# A minibinder for the helix and strand surface of a FAS1-like dehydratase domain

A tryptophan sits at the heart of this site, its broad indole ring projecting from a helix, with further helical residues on one side and a β-strand on the other. It belongs to the target, a FAS1-like dehydratase domain-containing protein from Pseudomonadota.

Target sequence: MNATPTPAELSDAEVERFLAGMVGPAGRPERMAIEAGAARRMALALDNHDPVHYDREVALSRGYRGVVAPWPLLWLVYFTCNDPDVHHDFPFGKALVHGQDGYEFFEPMIVGDVVTMRMEIVEARLKHGKSGRLGQIVERRSFVNQYGQLCANLTTTLFRR

Starting sequence of the 90-residue minibinder: AYKIDVDYGDDYGYSFKLKDDFPPDAADLLLFAALNKDTKEDPLELMDKIESIEVEREDNRVTYTATFGGKTLELEVDEDDDDTTATIKV

In silico complex, binder last:
């Protein structure tokens, strides 16, 4: 375990300064290839039978560049690309509460694309709750294809205590 | 661009606000996100645990019922003239 001070050892001002220092790009950008098998398995598991997710000729006839990955595949990109060590130096304890997700969708992910995820902490604030101090962390992840086109943004609000 | 906001709330249930046009497969994303919220499992492994998803459509409501590892999860998506909301029943 890292020698990080416990929350009880830090003043509010010290915690606020640490949180402020967290804001900005975090983790390393990583990428994932959008594979036909993963897209197909996701669509089938979710009972999504839209042929745009299976049939290239249908997808092309609808104006797409190829077979469209269903949007839930975004979570596979997240799981593959996310750096779990970004938070291990956090001054609060081990509890994590997932508060909100905000999604923005732009260009579809197409089978054969290579999607790069980048992550940024856009806000980190000290809050006082019923059970004591907690850190509110707002993370924003961008998902960009090999052509530089933005596919999606995911904004996640987390609480650490 | 389509925007979806999901508020996970507390232990009673979750509600979703859909601010723009709802894309065809965004309901799948909402259901998948709800199933994945508490486990943080590899999505490929999670997909292997989904046994069935049933869809019931009414005028202003779509209900997704997922069977997952012997459990049942319901996601209700309500749409009206001004807004679309989604609620997970636990």
């Amino acid at each position: 375990m890292n020698a990080t001070p416990t929350p009880a050892e830090l003043s509010d001002a010290e915690v606020e300064r640490f949180l402020a220092g967290m804001v900005g790009p975090a983790g390393r950008p990583e990428r994932m290839a959008i594979e036909a098998g993963a897209a197909r398995r996701m669509a089938l598991a979710l009972d999504n039978h839209d042929p745009v997710h299976y049939d290239r000729e249908v997808a092309l006839s609808r104006g797409y560049r190829g077979v469209v990955a269903p949007w839930p595949l975004l979570w596979l990109v997240y799981f593959t690309c996310n750096d779990p060590d970004v938070h291990h130096d956090f001054p609060f304890g081990k509890a994590l509460v997932h508060g909100q997700d905000g999604y923005e969708f732009f260009e579809p992910m197409i089978v054969g694309d290579v999607v790069t995820m980048r992550m940024e902490i856009v806000e980190a604030r000290l809050k006082h709750g019923k059970s004591g101090r907690l850190g509110q962390i707002v993370e924003r992840r961008s998902f960009v294809n090999q052509y530089g086109q933005l596919c999606a943004n995911l904004t996640t609000t987390l609480f650490r205590r | 661009a389509y925007k979806i906001d999901v508020d996970y709330g507390d232990d009673y249930g979750y509600s979703f606000k859909l601010k723009d046009d709802f894309p065809p497969d965004a309901a799948d994303l909402l259901l998948f996100a709800a199933l994945n919220k508490d486990t943080k499992e590899d999505p490929l492994e999670l997909m292997d645990k989904i046994e069935s998803i049933e869809v019931e459509r009414e005028d202003n409501r779509v209900t997704y019922t997922a069977t997952f590892g012997g459990k049942t999860l319901e996601l209700e998506v309500d749409e009206d003239d001004d807004d679309t909301t989604a609620t997970i029943k636990v």

All structures and binding effects described here were model predictions, and experiments might show otherwise.

In the starting complex, the binder's first strand paired with the target strand running from His98 to Phe105. The binder's first helix lay against the target's Trp71, Pro72 and the central tryptophan, Trp75, while its second helix reached Arg41, Met42, Ala45 and Leu76. Each mutant was built on, and compared with, the best design so far, called the reference.

## Around the target's aromatic residues

Ile4 to Val, Asp25 to Gly, Leu29 to Ile and Asp42 to Leu, made together on the binder, brought predicted binding down from that of the reference. In the binder's first strand, Ile4 had touched the target's Tyr103 and Phe105, as had Leu29 from the first helix, which also met Trp71 and Pro72. The loop residues Asp25 and Asp42 had rested on the target's Trp71 and Phe79, respectively. The mutant could not be placed reliably, and no single swap could be blamed.

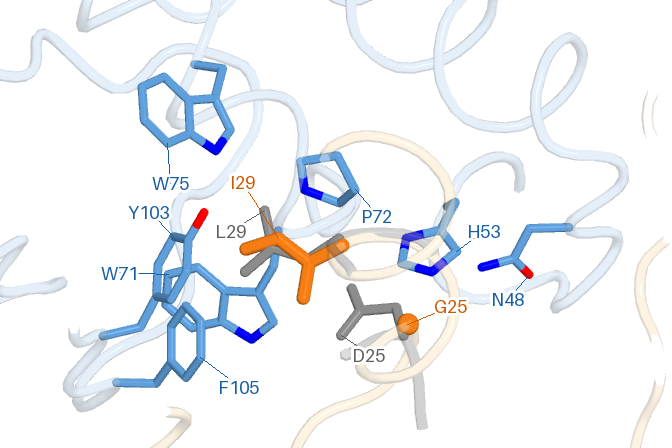
Leu29 to Ile and Asp25 to Gly near Trp71, Pro72, Tyr103 and Phe105, with old side chains in gray, new ones in orange and target residues in blue. Dashes in these pictures mark polar contacts in a single prediction; the text goes by what most predictions agree on, which may be fewer bonds.

With Asp42 to Ile alone, binding was expected to decrease relative to the reference. A hydrophobic residue might have seemed a natural partner for the target's Phe79, yet no dependable complex emerged. Aspartate often caps the start of a helix, so its role here may have been to organize the binder's second helix, a service isoleucine cannot provide.

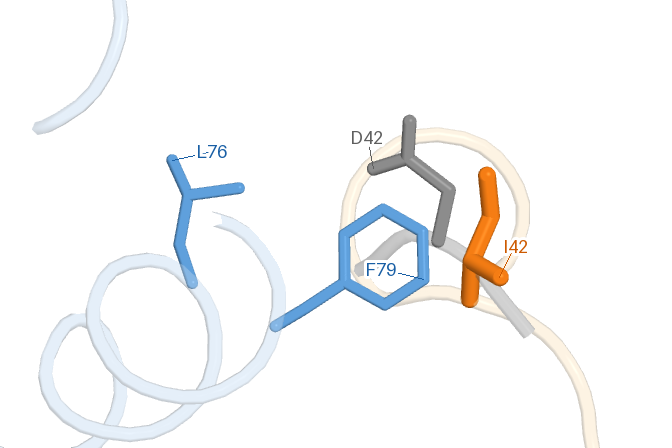
Asp42 to Ile beside the target's Leu76 and Phe79.

Carrying Asn36 to Met, the design was predicted to be a stronger binder than the reference. From the first helix, asparagine had only grazed the target's Trp75, whereas methionine settled against it, probably because a flexible, nonpolar chain fits well over an indole ring. Elsewhere the binder's Ile50 gained contact with Ala45, and its Phe32 lost contact with Pro72. This mutant became the reference.

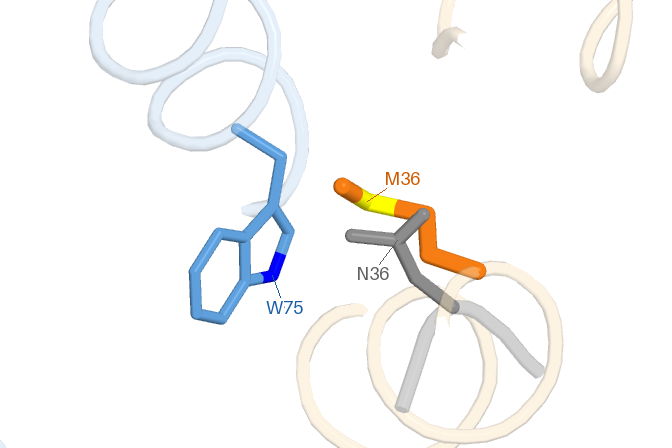
Asn36 to Met beside the target's Trp75.

## The face around Met42 and Leu76

Leu44 to Ile, in the binder's second helix, left predicted binding about level with the reference. Both isomers leaned on the target's Leu76, suggesting that this contact was fairly indifferent to where the chain branched. The swap was not kept.

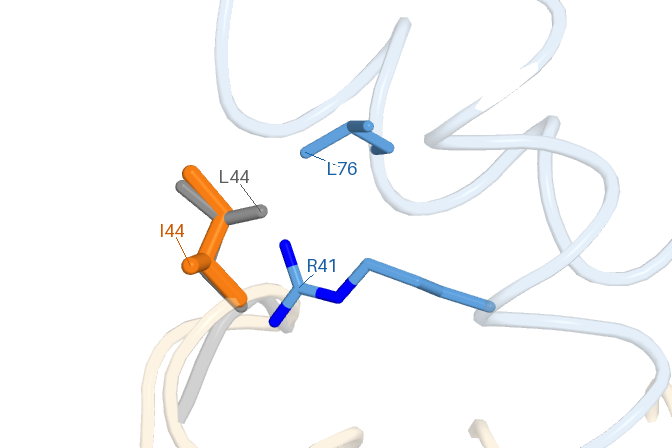
Leu44 to Ile near the target's Arg41 and Leu76.

For Met47 to Tyr, in the same helix, binding was expected to fall far below that of the reference. Methionine had lain across the target's Arg41, Met42 and Ala45, and the mutant yielded no trustworthy arrangement. A rigid phenol ring probably could not follow a surface to which methionine had adapted.

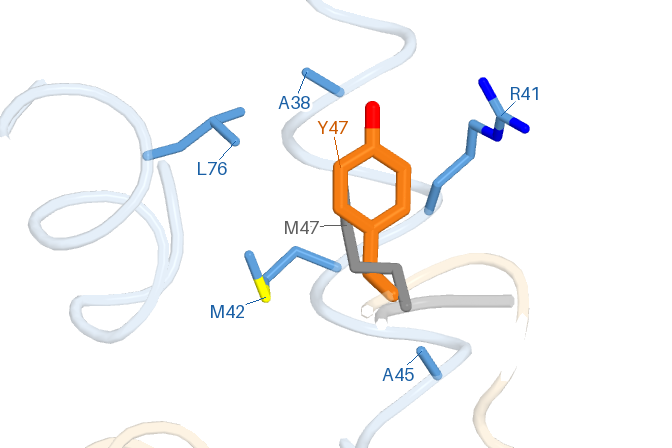
Met47 to Tyr facing the target's Arg41, Met42 and Ala45.

With Phe32 to Glu, the design was predicted to be a much weaker binder than the reference. Phenylalanine had reached from the first helix to the target's Met42, Leu46 and Trp75. Glutamate kept Met42 and Trp75 and touched Pro72, but lost Leu46, and the binder's Ala33 parted from Trp75. New contacts from the binder's Leu44 to Ala38, Arg41 and Met42 did not compensate, presumably because burying a carboxylate among nonpolar groups was too costly.

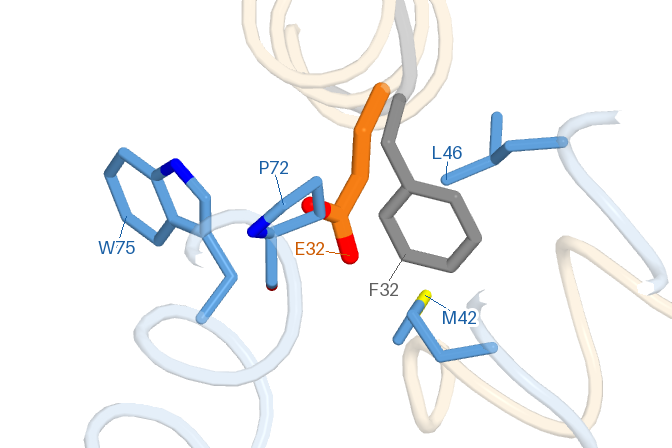
Phe32 to Glu among the target's Met42, Leu46, Pro72 and Trp75.

## Along the paired strands

Combining Tyr2 to Ile, Tyr12 to Phe, Leu29 to Val and Lys37 to Ser held predicted binding roughly at the level of the reference. The binder's Ile2 kept the backbone hydrogen bond to the target's Phe105 but lost the packing against it. Val29 retained leucine's partners and added a backbone hydrogen bond to Trp75. Ser37 gave up a marginal contact with His98, and position 12 had no lasting contact in either form. Gains and losses may have cancelled, and none of the swaps was adopted.

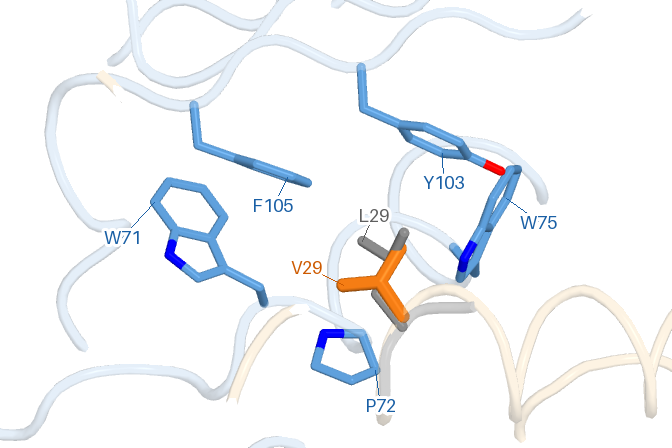
Leu29 to Val among the target's Trp71, Pro72, Trp75, Tyr103 and Phe105.

In the Tyr2 to Trp mutant, binding was expected to stay close to that of the reference. Tryptophan preserved both the backbone hydrogen bond and the packing with the target's Phe105. The larger ring found no new partner, and tyrosine was retained.

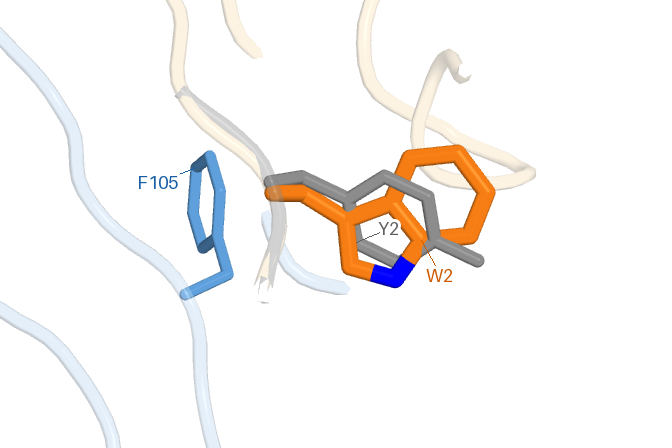
Tyr2 to Trp beside the target's Phe105.

Bearing Asp7 to Gln, the design was predicted to bind much like the reference. In the binder's first strand, aspartate had touched and hydrogen-bonded to the target's Gln100, whereas glutamine bonded to the backbone of Gly99. One polar contact apparently substituted for another, and the reference stood.

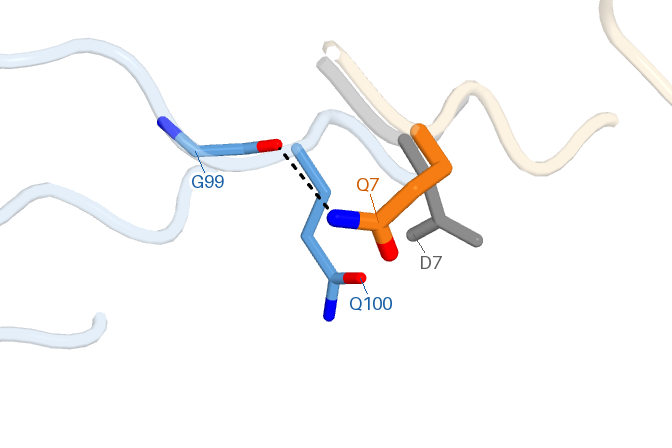
Asp7 to Gln near the target's Gly99 and Gln100.

## From Phe79 across to Ala45 and Leu46

Pro43 to Glu sent predicted binding far below that of the reference. At the start of the binder's second helix, proline had nestled among the target's Trp75, Leu76 and Phe79. The mutant had no convincing bound structure, plausibly because a compact, nonpolar ring had given way to a flexible, charged chain in a hydrophobic niche.

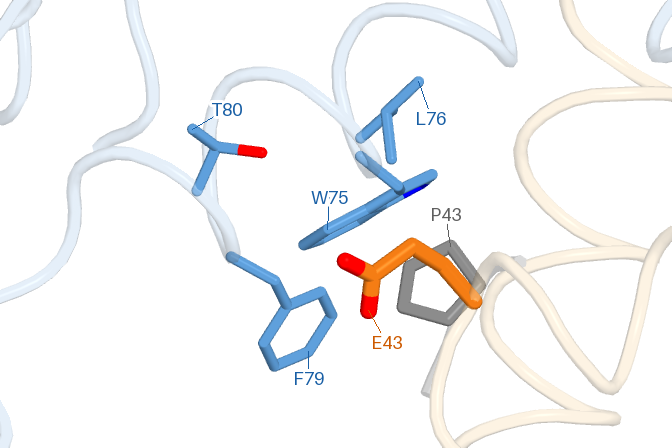
Pro43 to Glu facing the target's Trp75, Leu76 and Phe79.

When Lys37 to Tyr, Leu44 to Ala, Ile50 to Phe and Ile53 to Phe were combined, binding was expected to drop sharply relative to the reference. The binder's Tyr37 now rested on the target's His98, while Ala44 lost Leu76 and made a backbone hydrogen bond to Arg41. Phe50 added Leu46 to its contact with Ala45, and Phe53 kept Leu46 and Asp47. The added contacts thus brought no net benefit. Crowding by the new rings and the loss at Leu76 were both possible causes.

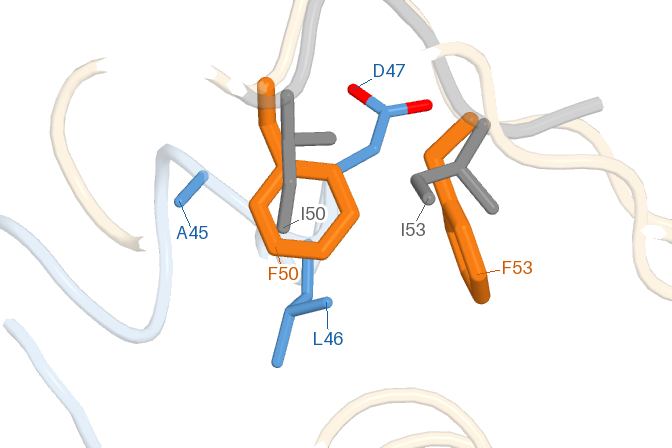
Ile53 to Phe and Ile50 to Phe over the target's Ala45, Leu46 and Asp47.

Carrying Ile53 to Leu, in its third strand, the design was predicted to be a weaker binder than the reference. Leucine still met the target's Leu46 and Asp47, and the binder's Lys37 even gained packing with His98 and a salt bridge to Asp101. The contacts did not explain the decline, although leucine lacks the β-branching that generally favors a strand.

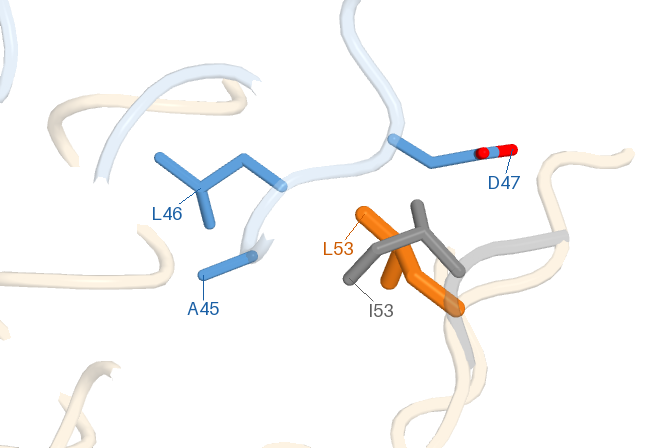
Ile53 to Leu near the target's Ala45, Leu46 and Asp47.

Val6 to His, Ala33 to Trp, Pro43 to Ile and Met47 to Val together lowered predicted binding greatly against the reference, and no reliable complex was obtained. The binder's Val6 had paired with the target's Asp101 and touched Tyr103, Ala33 had sat against Trp75, and Pro43 and Met47 had seated the second helix. With the strand and both helices altered at once, the cause could not be isolated.

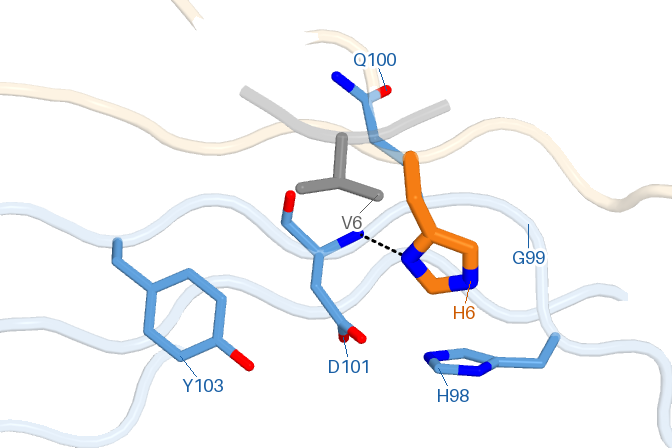
Val6 to His beside the target's Gln100, Asp101 and Tyr103.

With Ile50 to Phe on its own, binding was expected to decrease steeply relative to the reference. This loop isoleucine had covered the target's Ala45, and the mutant's position on the target was left uncertain. The ring was probably too bulky for the spot, and could by itself have accounted for the decline of the earlier combination containing it.

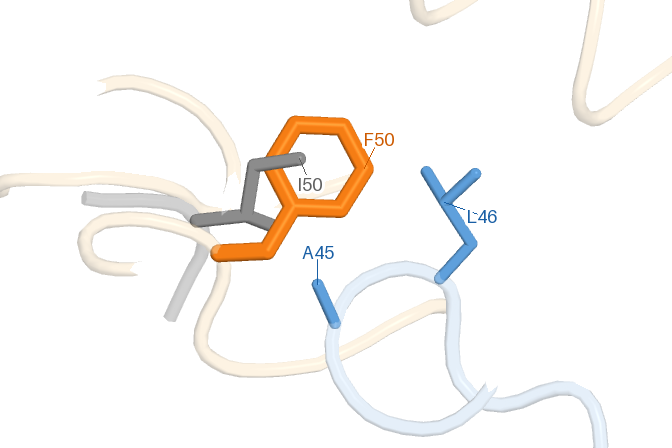
Ile50 to Phe beside the target's Ala45 and Leu46.

The Ile53 to Val mutant was predicted to be much the same a binder as the reference. Valine stayed on the target's Leu46 but no longer reached Asp47. Set beside the leucine mutant, this suggested that β-branching mattered more than size or the Asp47 contact. Isoleucine remained in place.

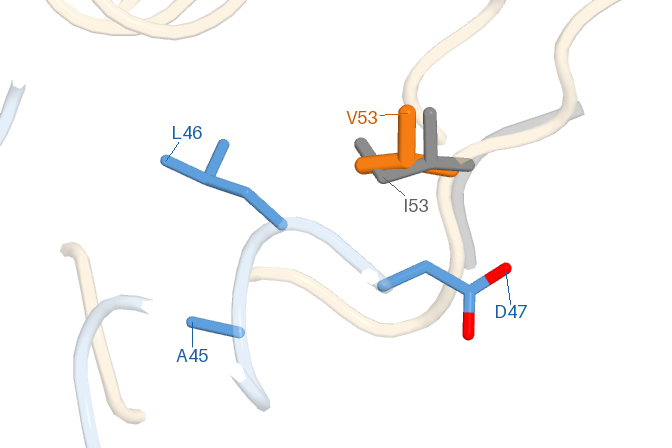
Ile53 to Val near the target's Ala45, Leu46 and Asp47.

## Where the target's helix meets its strand

Phe22 to His, Leu29 to Val, Gly69 to Ala and Ala86 to Gly together raised predicted binding above that of the reference. Only position 29 was in steady contact with the target, and valine kept Trp71, Pro72, Tyr103 and Phe105. The binder's Pro23 came to rest on Trp71, while its Ile53 left Asp47. Val29 had also appeared in a neutral mutant, and the other swaps may have acted through the binder's fold, so none could be credited individually. All four passed into the new reference.

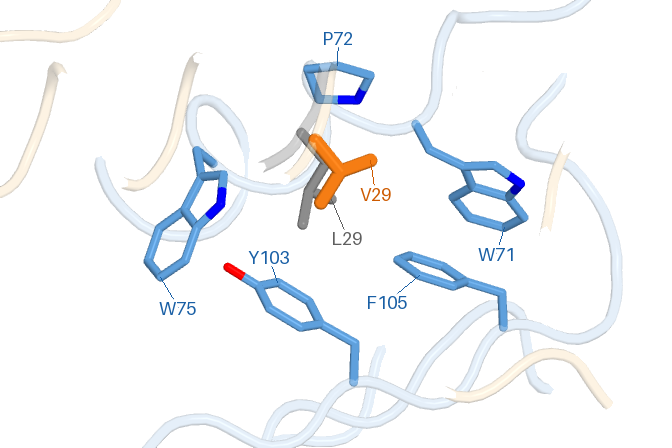
Leu29 to Val facing the target's Trp71, Pro72, Tyr103 and Phe105.

Once Tyr8 to Phe, Pro23 to Val, Phe32 to Tyr and Asp42 to Pro were introduced, binding was expected to decrease greatly relative to the reference. The binder's Phe8 still lay along the target's His98 to Asp101 but, lacking a hydroxyl, lost the hydrogen bond to Asp101. Val23 withdrew from Trp71 and Phe105, Pro42 only brushed Phe79, and Tyr32 kept its partners. The binder's Met36 gained Phe79 as its Ala33 lost Trp75. Any of these swaps might have contributed.

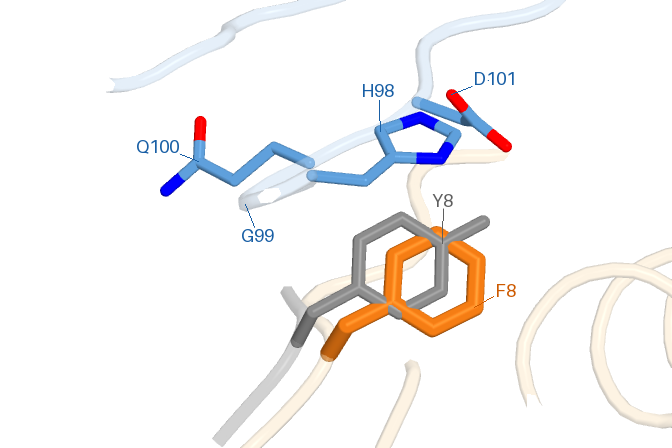
Tyr8 to Phe along the target's His98, Gly99, Gln100 and Asp101.

With Ala33 to Thr, the design was predicted to be a stronger binder than the reference. Alanine had simply touched the target's Trp75 from the first helix, whereas threonine hydrogen-bonded to both Trp75 and Tyr103. A small hydroxyl-bearing residue seemed well suited to the polar groups at the edges of these rings. The binder's Pro43 also regained Trp75, and its Ile53 regained Asp47. The swap was kept.

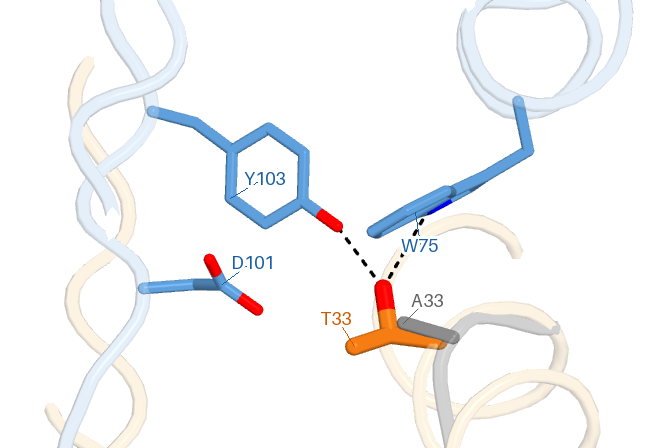
Ala33 to Thr near the target's Trp75, Asp101 and Tyr103.

## The interface as a whole

The best design overall carried Phe22 to His, Leu29 to Val, Ala33 to Thr, Asn36 to Met, Gly69 to Ala and Ala86 to Gly. It was predicted to bind far better than the starting design, with a confidently modelled interface.

Final sequence: AYKIDVDYGDDYGYSFKLKDDHPPDAADVLLFTALMKDTKEDPLELMDKIESIEVEREDNRVTYTATFAGKTLELEVDEDDDDTTGTIKV

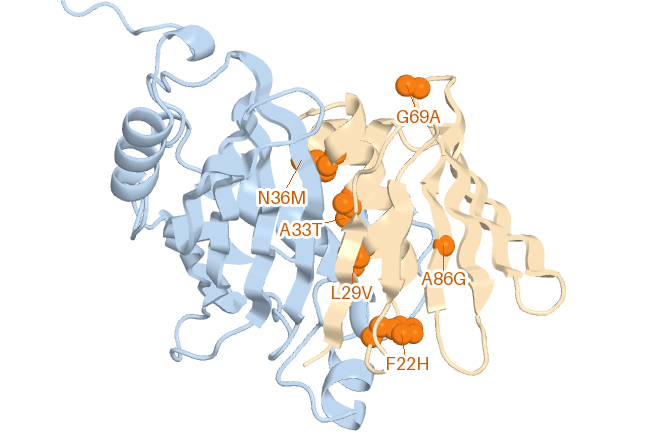
The final complex, with the target in pale blue, the binder in pale orange and side chains differing from the start as orange spheres.

The predictions favored a binder that surrounded the target's Trp75 with complementary side chains: an aromatic ring at binder position 32, a small hydrogen-bonding residue at 33, a flexible nonpolar chain at 36 and proline at 43. On the target's neighboring helix, they favored methionine at 47, isoleucine at 50 and a β-branched hydrophobic residue at 53. Aspartate was preferred at 42, while leucine or isoleucine served at 44, and leucine or valine at 29.

Backbone pairing through binder positions 2, 4, 6 and 8 held the target's strand in the final model, and the side chains at 2 and 7 tolerated some variation. Tyr8 and Pro23 seemed worth keeping, although neither was tested alone. The predictions argued against negative charge at 32 or 43, aromatic bulk at 47 or 50, leucine at 53, and making position 42 hydrophobic merely because it faced the target's Phe79.